A binder for this RelE-family toxin, the toxic component of a toxin-antitoxin system, faced a mixed surface of helices, strands and loops. It had to cover hydrophobic side chains without leaving the charged groups among them buried and unpaired.

Target sequence: MEALFEAAFLKAVRKHAAIRKLVQKKVDMIIEDPVAVGEPLKGNWQGFYSCPVKRNFIIIYLYCDVCRKKGDDVVVACSDCERNQDHTIKFVLLAPHDKAYGK

Starting nanobody (VHH) sequence: QVQLQESGGGLVQPGSSLRLSCAASGFTFEKSYMHWVRQAPGKGPEWVSIIIGRNGATNYATSVKGRFSISRDNPSKTLYLQMNSLRPEDSAVYYCARGGTGRYLDDDDDLAYDYRGQGTQVTVSS

Predicted complex (target, then binder):
């Protein structure tokens, strides 16, 4: 399983250094079982998953295998989608918990 | 080669609106995550907004949420930032950036942006 981290995710991890170890633990869990650990998002976030970190933050990520299998790749439209055909998880955002991401 | 060129900045009064543009070339624009970042004098870079994918999933820094709106026009390869209800605290050079990826959690976030334009100055003052 390959992990890729978007700039916005890395910037948020640096901003919230106090939870970095917890974020690393959740990242490792997601890499091991991305479908079981997180929940799929809806609406404008179609194709993404979320996973909570403590009560205050969520990780938003893609599992490229499922994204392509469900046809969400045409909506998400990643620039590196063809290179990430299998066994790739892309960590996109670490954000404060906000139910708006469910839309 | 990848090029990003920002425009649309200016000197405006508090409460005004501005629309920034970013002309992109040299890459598959519609498949790139695009960002706005700003930098005020004497401060480090501040991330402002991201737009992801063809349907435009978006997120914003808390300081601009509800006032700023990021959008893209894929046929013209142009990224936009609509800035409403501008405040003096929004004064900065605004840059568009193409998102890159790191392979490690401790990678430098400044190095994770593939490319950054030259910027456009926004000054909000009475």

Residues were numbered sequentially along each chain, not by an antibody scheme. All structures and binding changes were computed, and none was measured.

## Candidate 1

The mutation p.Ile52Phe was predicted to make the nanobody bind worse. It enlarged a hydrophobic CDR2 side chain, but neither this candidate nor the starting design could be placed reliably on the target, so contacts offered no explanation.

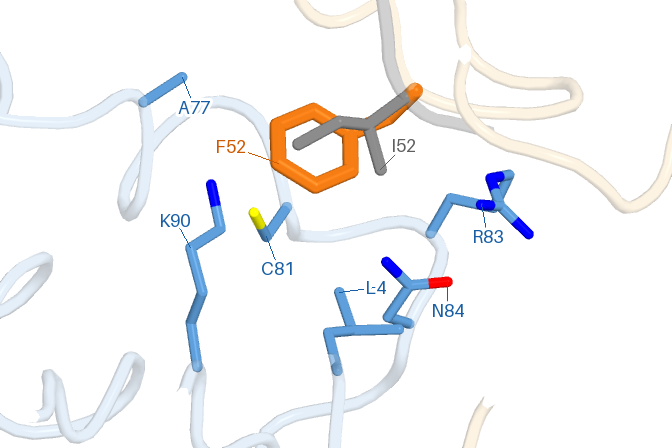
Binder mutation p.Ile52Phe near target Leu4, Ala77 and Lys90, with the old binder laid onto the new pose (old side chain gray, new orange, target residues blue). The close-ups each come from a single predicted structure, whose polar contacts are dashed; the text follows the consensus of the predictions, so the two can differ.

## Candidate 2

When the starting design carried p.Thr101Leu, its predicted affinity fell. A small polar CDR3 residue became larger and hydrophobic, and the binding geometry remained uncertain.

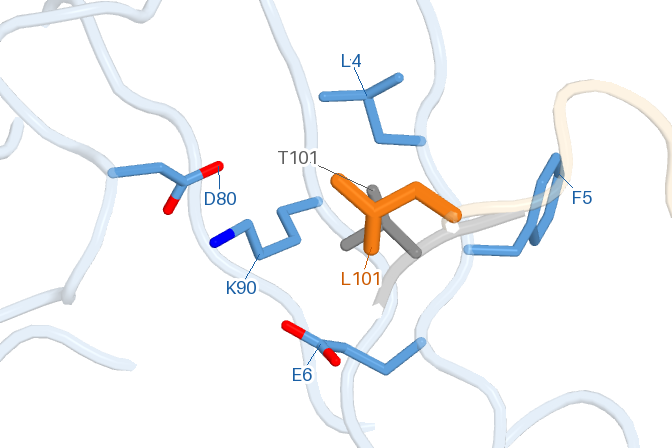
Binder p.Thr101Leu with target Leu4, Phe5 and Glu6.

## Candidate 3

In the mutant p.Arg103Tyr/p.Asp108Leu, modelled binding was diminished relative to the start. CDR3 lost two charges, but no dependable pose emerged and neither mutation could be blamed individually.

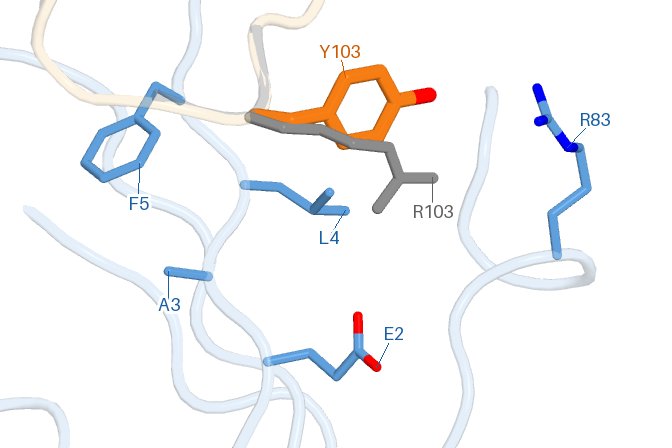
Binder p.Arg103Tyr with target Glu2, Ala3 and Phe5.

## Candidate 4

By the model's reckoning, the p.Asn55Arg variant was about as good a binder as the starting design, which was retained. The added positive charge in CDR2 left the pose unresolved.

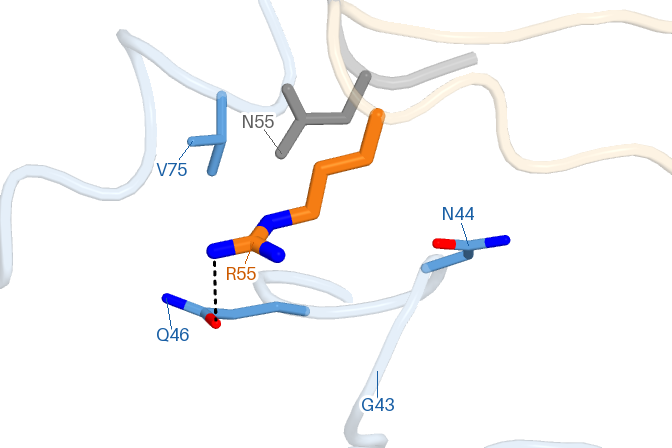
Binder p.Asn55Arg with target Asn44, Gln46 and Val75.

## Candidate 5

The pair p.Asn59Glu/p.Arg103Lys made predicted binding stronger, giving the best design so far. A credible pose now appeared. In CDR2, Glu59 lay against target Leu93, Ala95 and Tyr101, with a hydrogen bond to that tyrosine and a salt bridge to target Lys99. In CDR3, Lys103 only grazed target Ala3, Leu4 and Phe5. The carboxylate plausibly suited its polar partners, although neither mutation was tested alone.

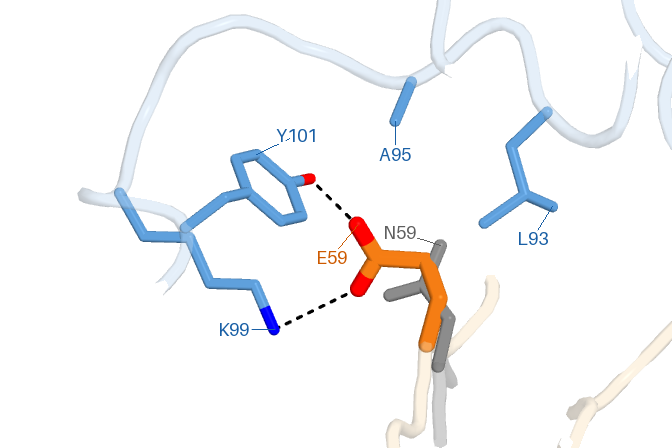
Binder p.Asn59Glu with target Leu93, Lys99 and Tyr101.

## Candidate 6

On this new background, p.Ile52Phe rendered the binder less sticky toward the target in the model. Binder Ile52 had rested against target Trp45 and Phe48, whereas phenylalanine left the pose uncertain. The ring may have been too bulky for that aromatic patch.

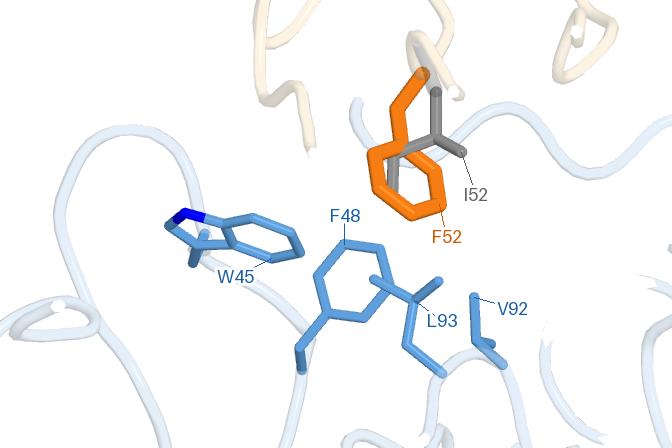
Binder p.Ile52Phe with target Trp45 and Phe48.

## Candidate 7

The mutation p.Tyr113Phe was predicted to make the nanobody bind better, and was carried forward. Tyr113 in CDR3 had contacted only target Ala7, while Phe113 also reached Ala8 and Lys11 of the same helix. Losing the hydroxyl probably let the ring settle against the alanine methyl groups and the aliphatic part of the lysine.

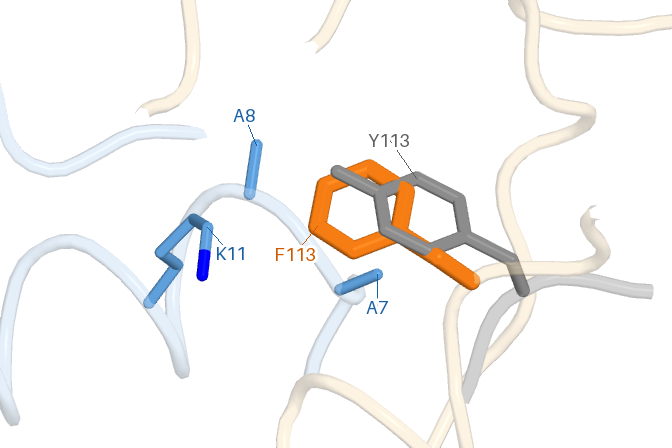
Binder p.Tyr113Phe with target Ala7, Ala8 and Lys11.

## Candidate 8

With p.Leu105Phe, predicted affinity fell below that of the best design so far. Leu105 in CDR3 had touched target Phe5, Phe9, Val13 and Gln24. Phenylalanine kept these and added target Arg20, Val23 and Val27, so the contacts alone did not explain the loss.

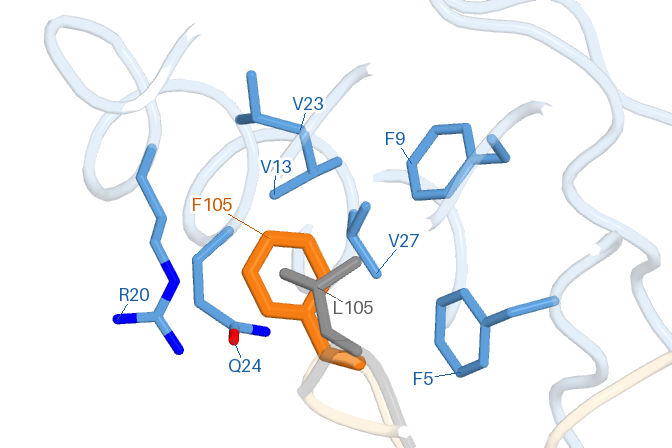
Binder p.Leu105Phe with target Phe5, Phe9, Val13 and Gln24.

## Candidate 9

In the mutant p.Phe113Asn, modelled binding was greatly diminished. The binder ring that had covered target Ala7, Ala8 and Lys11 gave way to a short polar amide, and no reliable pose remained. This suggested a need for nonpolar cover on that helix face.

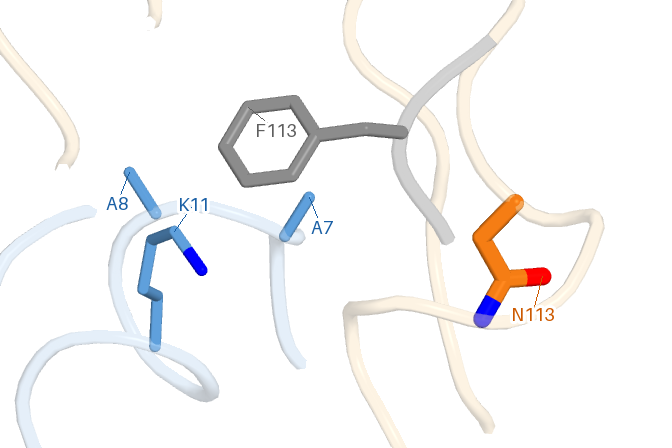
Binder p.Phe113Asn, laid onto the earlier design's pose, with target Ala7, Ala8 and Lys11.

## Candidate 10

By the model's reckoning, the p.Ile52Tyr variant was a far weaker binder than the best design so far. Isoleucine had fitted against target Trp45 and Phe48, but the tyrosine variant could not be placed with confidence. As with phenylalanine, bulk was a likely cause, perhaps compounded by a hydroxyl in nonpolar surroundings.

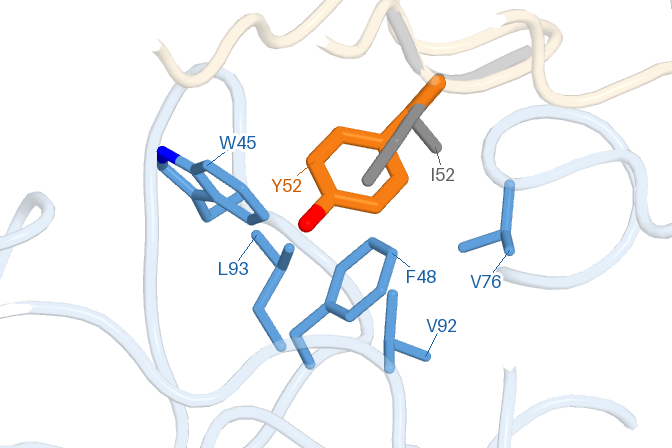
Binder p.Ile52Tyr, laid onto the earlier design's pose, with target Trp45 and Phe48.

## Candidate 11

The pair p.Gly100Tyr/p.Phe113Asp made predicted binding much weaker. In CDR3, Gly100 had shared a backbone hydrogen bond with target Ala7, and Phe113 had covered the same helix. The double mutant had no dependable pose. Added bulk at the first position, charge at the second, or both could have been responsible.

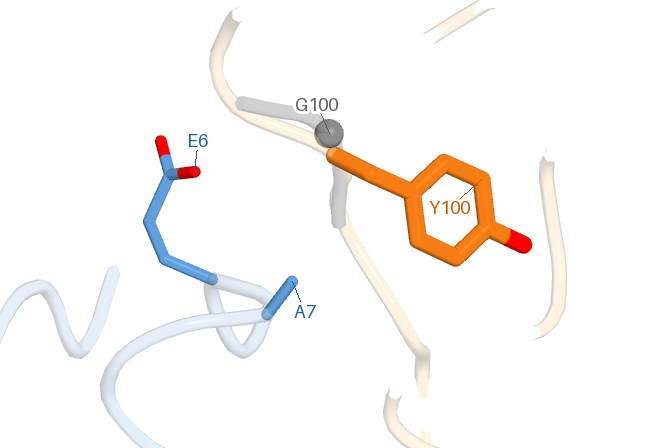
Binder p.Gly100Tyr with target Glu6 and Ala7.

## Candidate 12

On its own, p.Gly100Tyr rendered the binder far less sticky in the model. The backbone bond to target Ala7 survived, and binder Asp109 gained contact with target Arg14. However, target Lys11 lost its contact with binder Trp47 and its salt bridge to binder Asp110, while binder Phe113 left target Ala8. Making room for the ring apparently disturbed the surrounding interface.

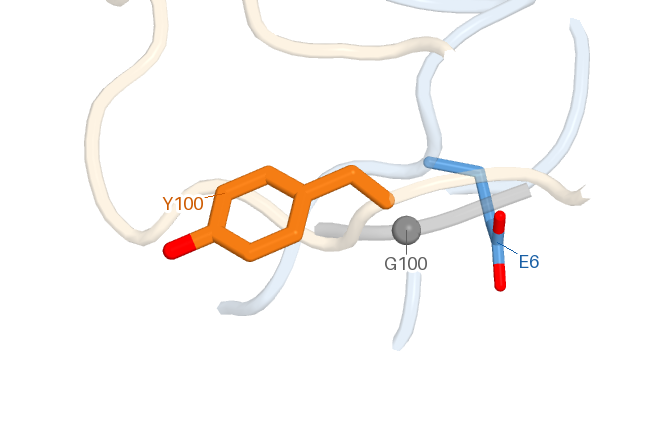
Binder p.Gly100Tyr with target Glu6.

## Candidate 13

The pair p.Lys31Arg/p.Ala57Pro was predicted to leave binding about the same, and was not kept. In CDR1, Arg31 retained lysine's contacts with target Ala77 and Ser79 and added a hydrogen bond to the backbone of target Cys78. In CDR2, Pro57 added target Phe48 to alanine's contacts with Asn44 and Trp45. Binder Arg54 lost its backbone bond to target Val75, possibly offsetting these gains.

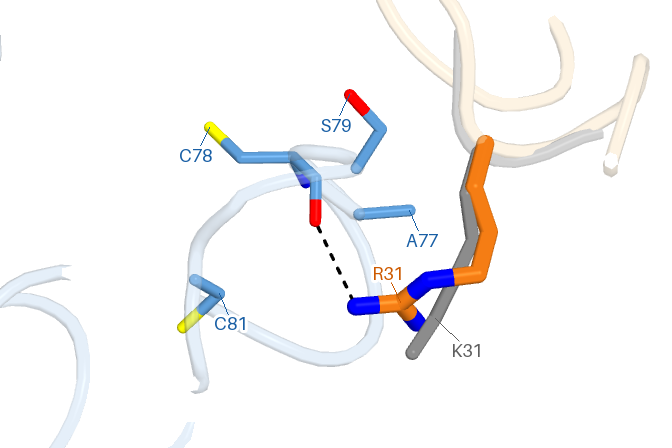
Binder p.Lys31Arg with target Ala77, Cys78 and Ser79.

## Candidate 14

When the binder carried p.Lys31Arg/p.Phe113Tyr, its predicted affinity fell sharply. Binder Arg31 again bonded to the backbone of target Cys78, and binder Trp47 gained target Leu93, but the restored Tyr113 lost target Ala8 and Lys11. The result agreed with the earlier preference for phenylalanine, although so large a loss could not be assigned to one mutation.

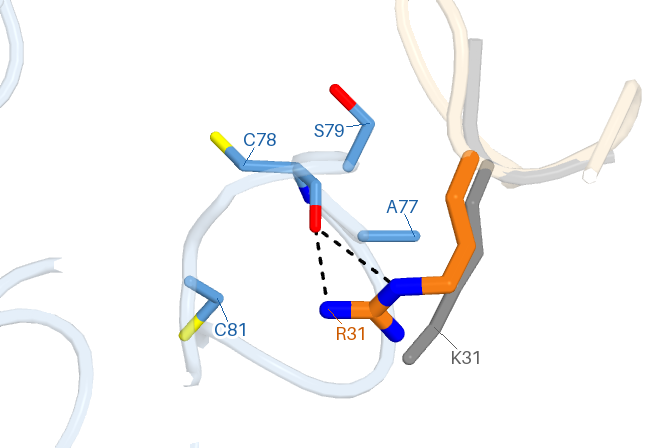
Binder p.Lys31Arg with target Ala77, Cys78, Ser79 and Cys81.

## Candidate 15

In the mutant p.Gly56Ser, modelled binding was essentially preserved, and the best design so far stood. Both residues merely brushed target Asn44, suggesting that this CDR2 position lay at the rim of the interface.

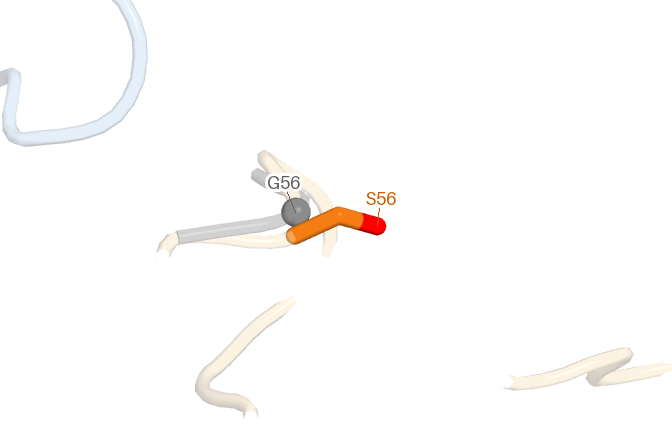
Binder p.Gly56Ser, with no target residue close enough to be drawn.

## Candidate 16

By the model's reckoning, the p.Thr101Tyr variant was a stronger binder than the best design so far, and replaced it. Binder Tyr101 kept threonine's contacts with target Leu4, Phe5 and Glu6 and extended to target Lys90. Elsewhere, binder His35 gained a hydrogen bond to target Glu6 and contact with Ala8, and binder Trp47 met target Leu93. Binder Glu59 lost its salt bridge to target Lys99.

A long ring with a polar tip may have suited these partly charged strands. Leucine, unfavorable here in the starting design, lacked both features, although the different background limited the comparison.

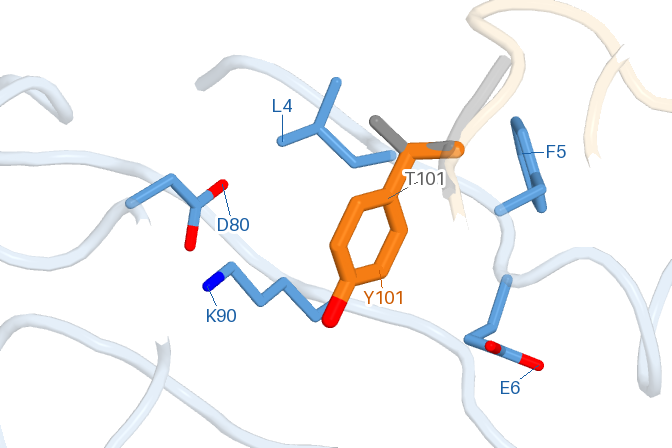
Binder p.Thr101Tyr with target Leu4, Phe5, Glu6 and Lys90.

## Candidate 17

On the updated background, p.Leu105Phe made no appreciable difference to predicted binding, and was not kept. The ring again added target Arg20, Val23 and Val27 to leucine's contacts without benefit. Those contacts did not reveal why the earlier penalty had disappeared.

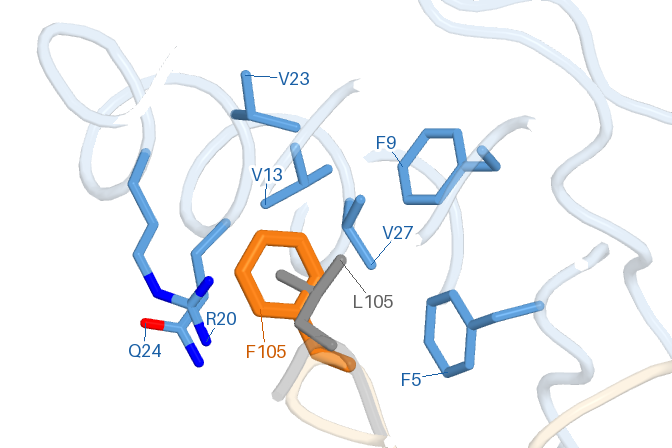
Binder p.Leu105Phe with target Phe9, Arg20, Val23 and Val27.

## The resulting design

Candidate 16, carrying p.Asn59Glu/p.Thr101Tyr/p.Arg103Lys/p.Tyr113Phe, was the best overall. It was predicted to bind far better than the start, and its interface was modelled with moderate confidence.

Final sequence: QVQLQESGGGLVQPGSSLRLSCAASGFTFEKSYMHWVRQAPGKGPEWVSIIIGRNGATEYATSVKGRFSISRDNPSKTLYLQMNSLRPEDSAVYYCARGGYGKYLDDDDDLAFDYRGQGTQVTVSS

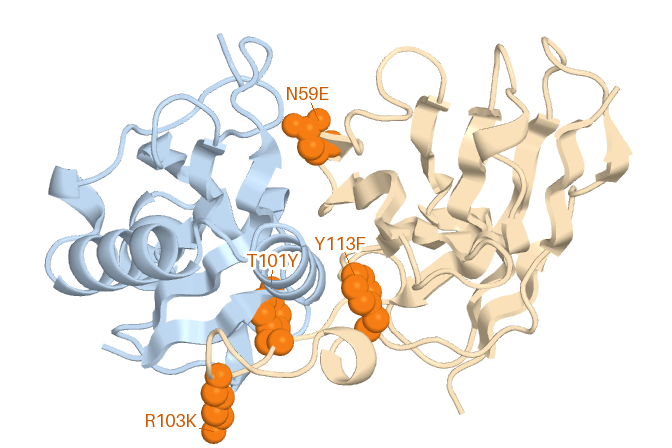
The final complex, with the target pale blue, the binder pale orange and side chains that differ from the start as orange spheres.

The predictions favored an interface carried largely by CDR3. Its preferred residues were a nonpolar ring at 113 against target Ala7, Ala8 and Lys11, tyrosine at 101 across the target's strands, and glycine at 100. Leucine sufficed at binder position 105. Binder Gly100 and Gly102 bonded to the target backbone, while binder Asp108 and Asp109 paired with the basic patch of target Lys11 and Arg14, though neither aspartate was tested alone.

In CDR2, the predictions favored isoleucine at 52 against target Trp45 and Phe48. Less certainly, they favored glutamate at 59 beside target Tyr101, which arrived together with binder Lys103. They argued against aromatic bulk at binder positions 52 and 100 and polar groups at 113, and gave no support to enlarging a side chain merely to add contacts.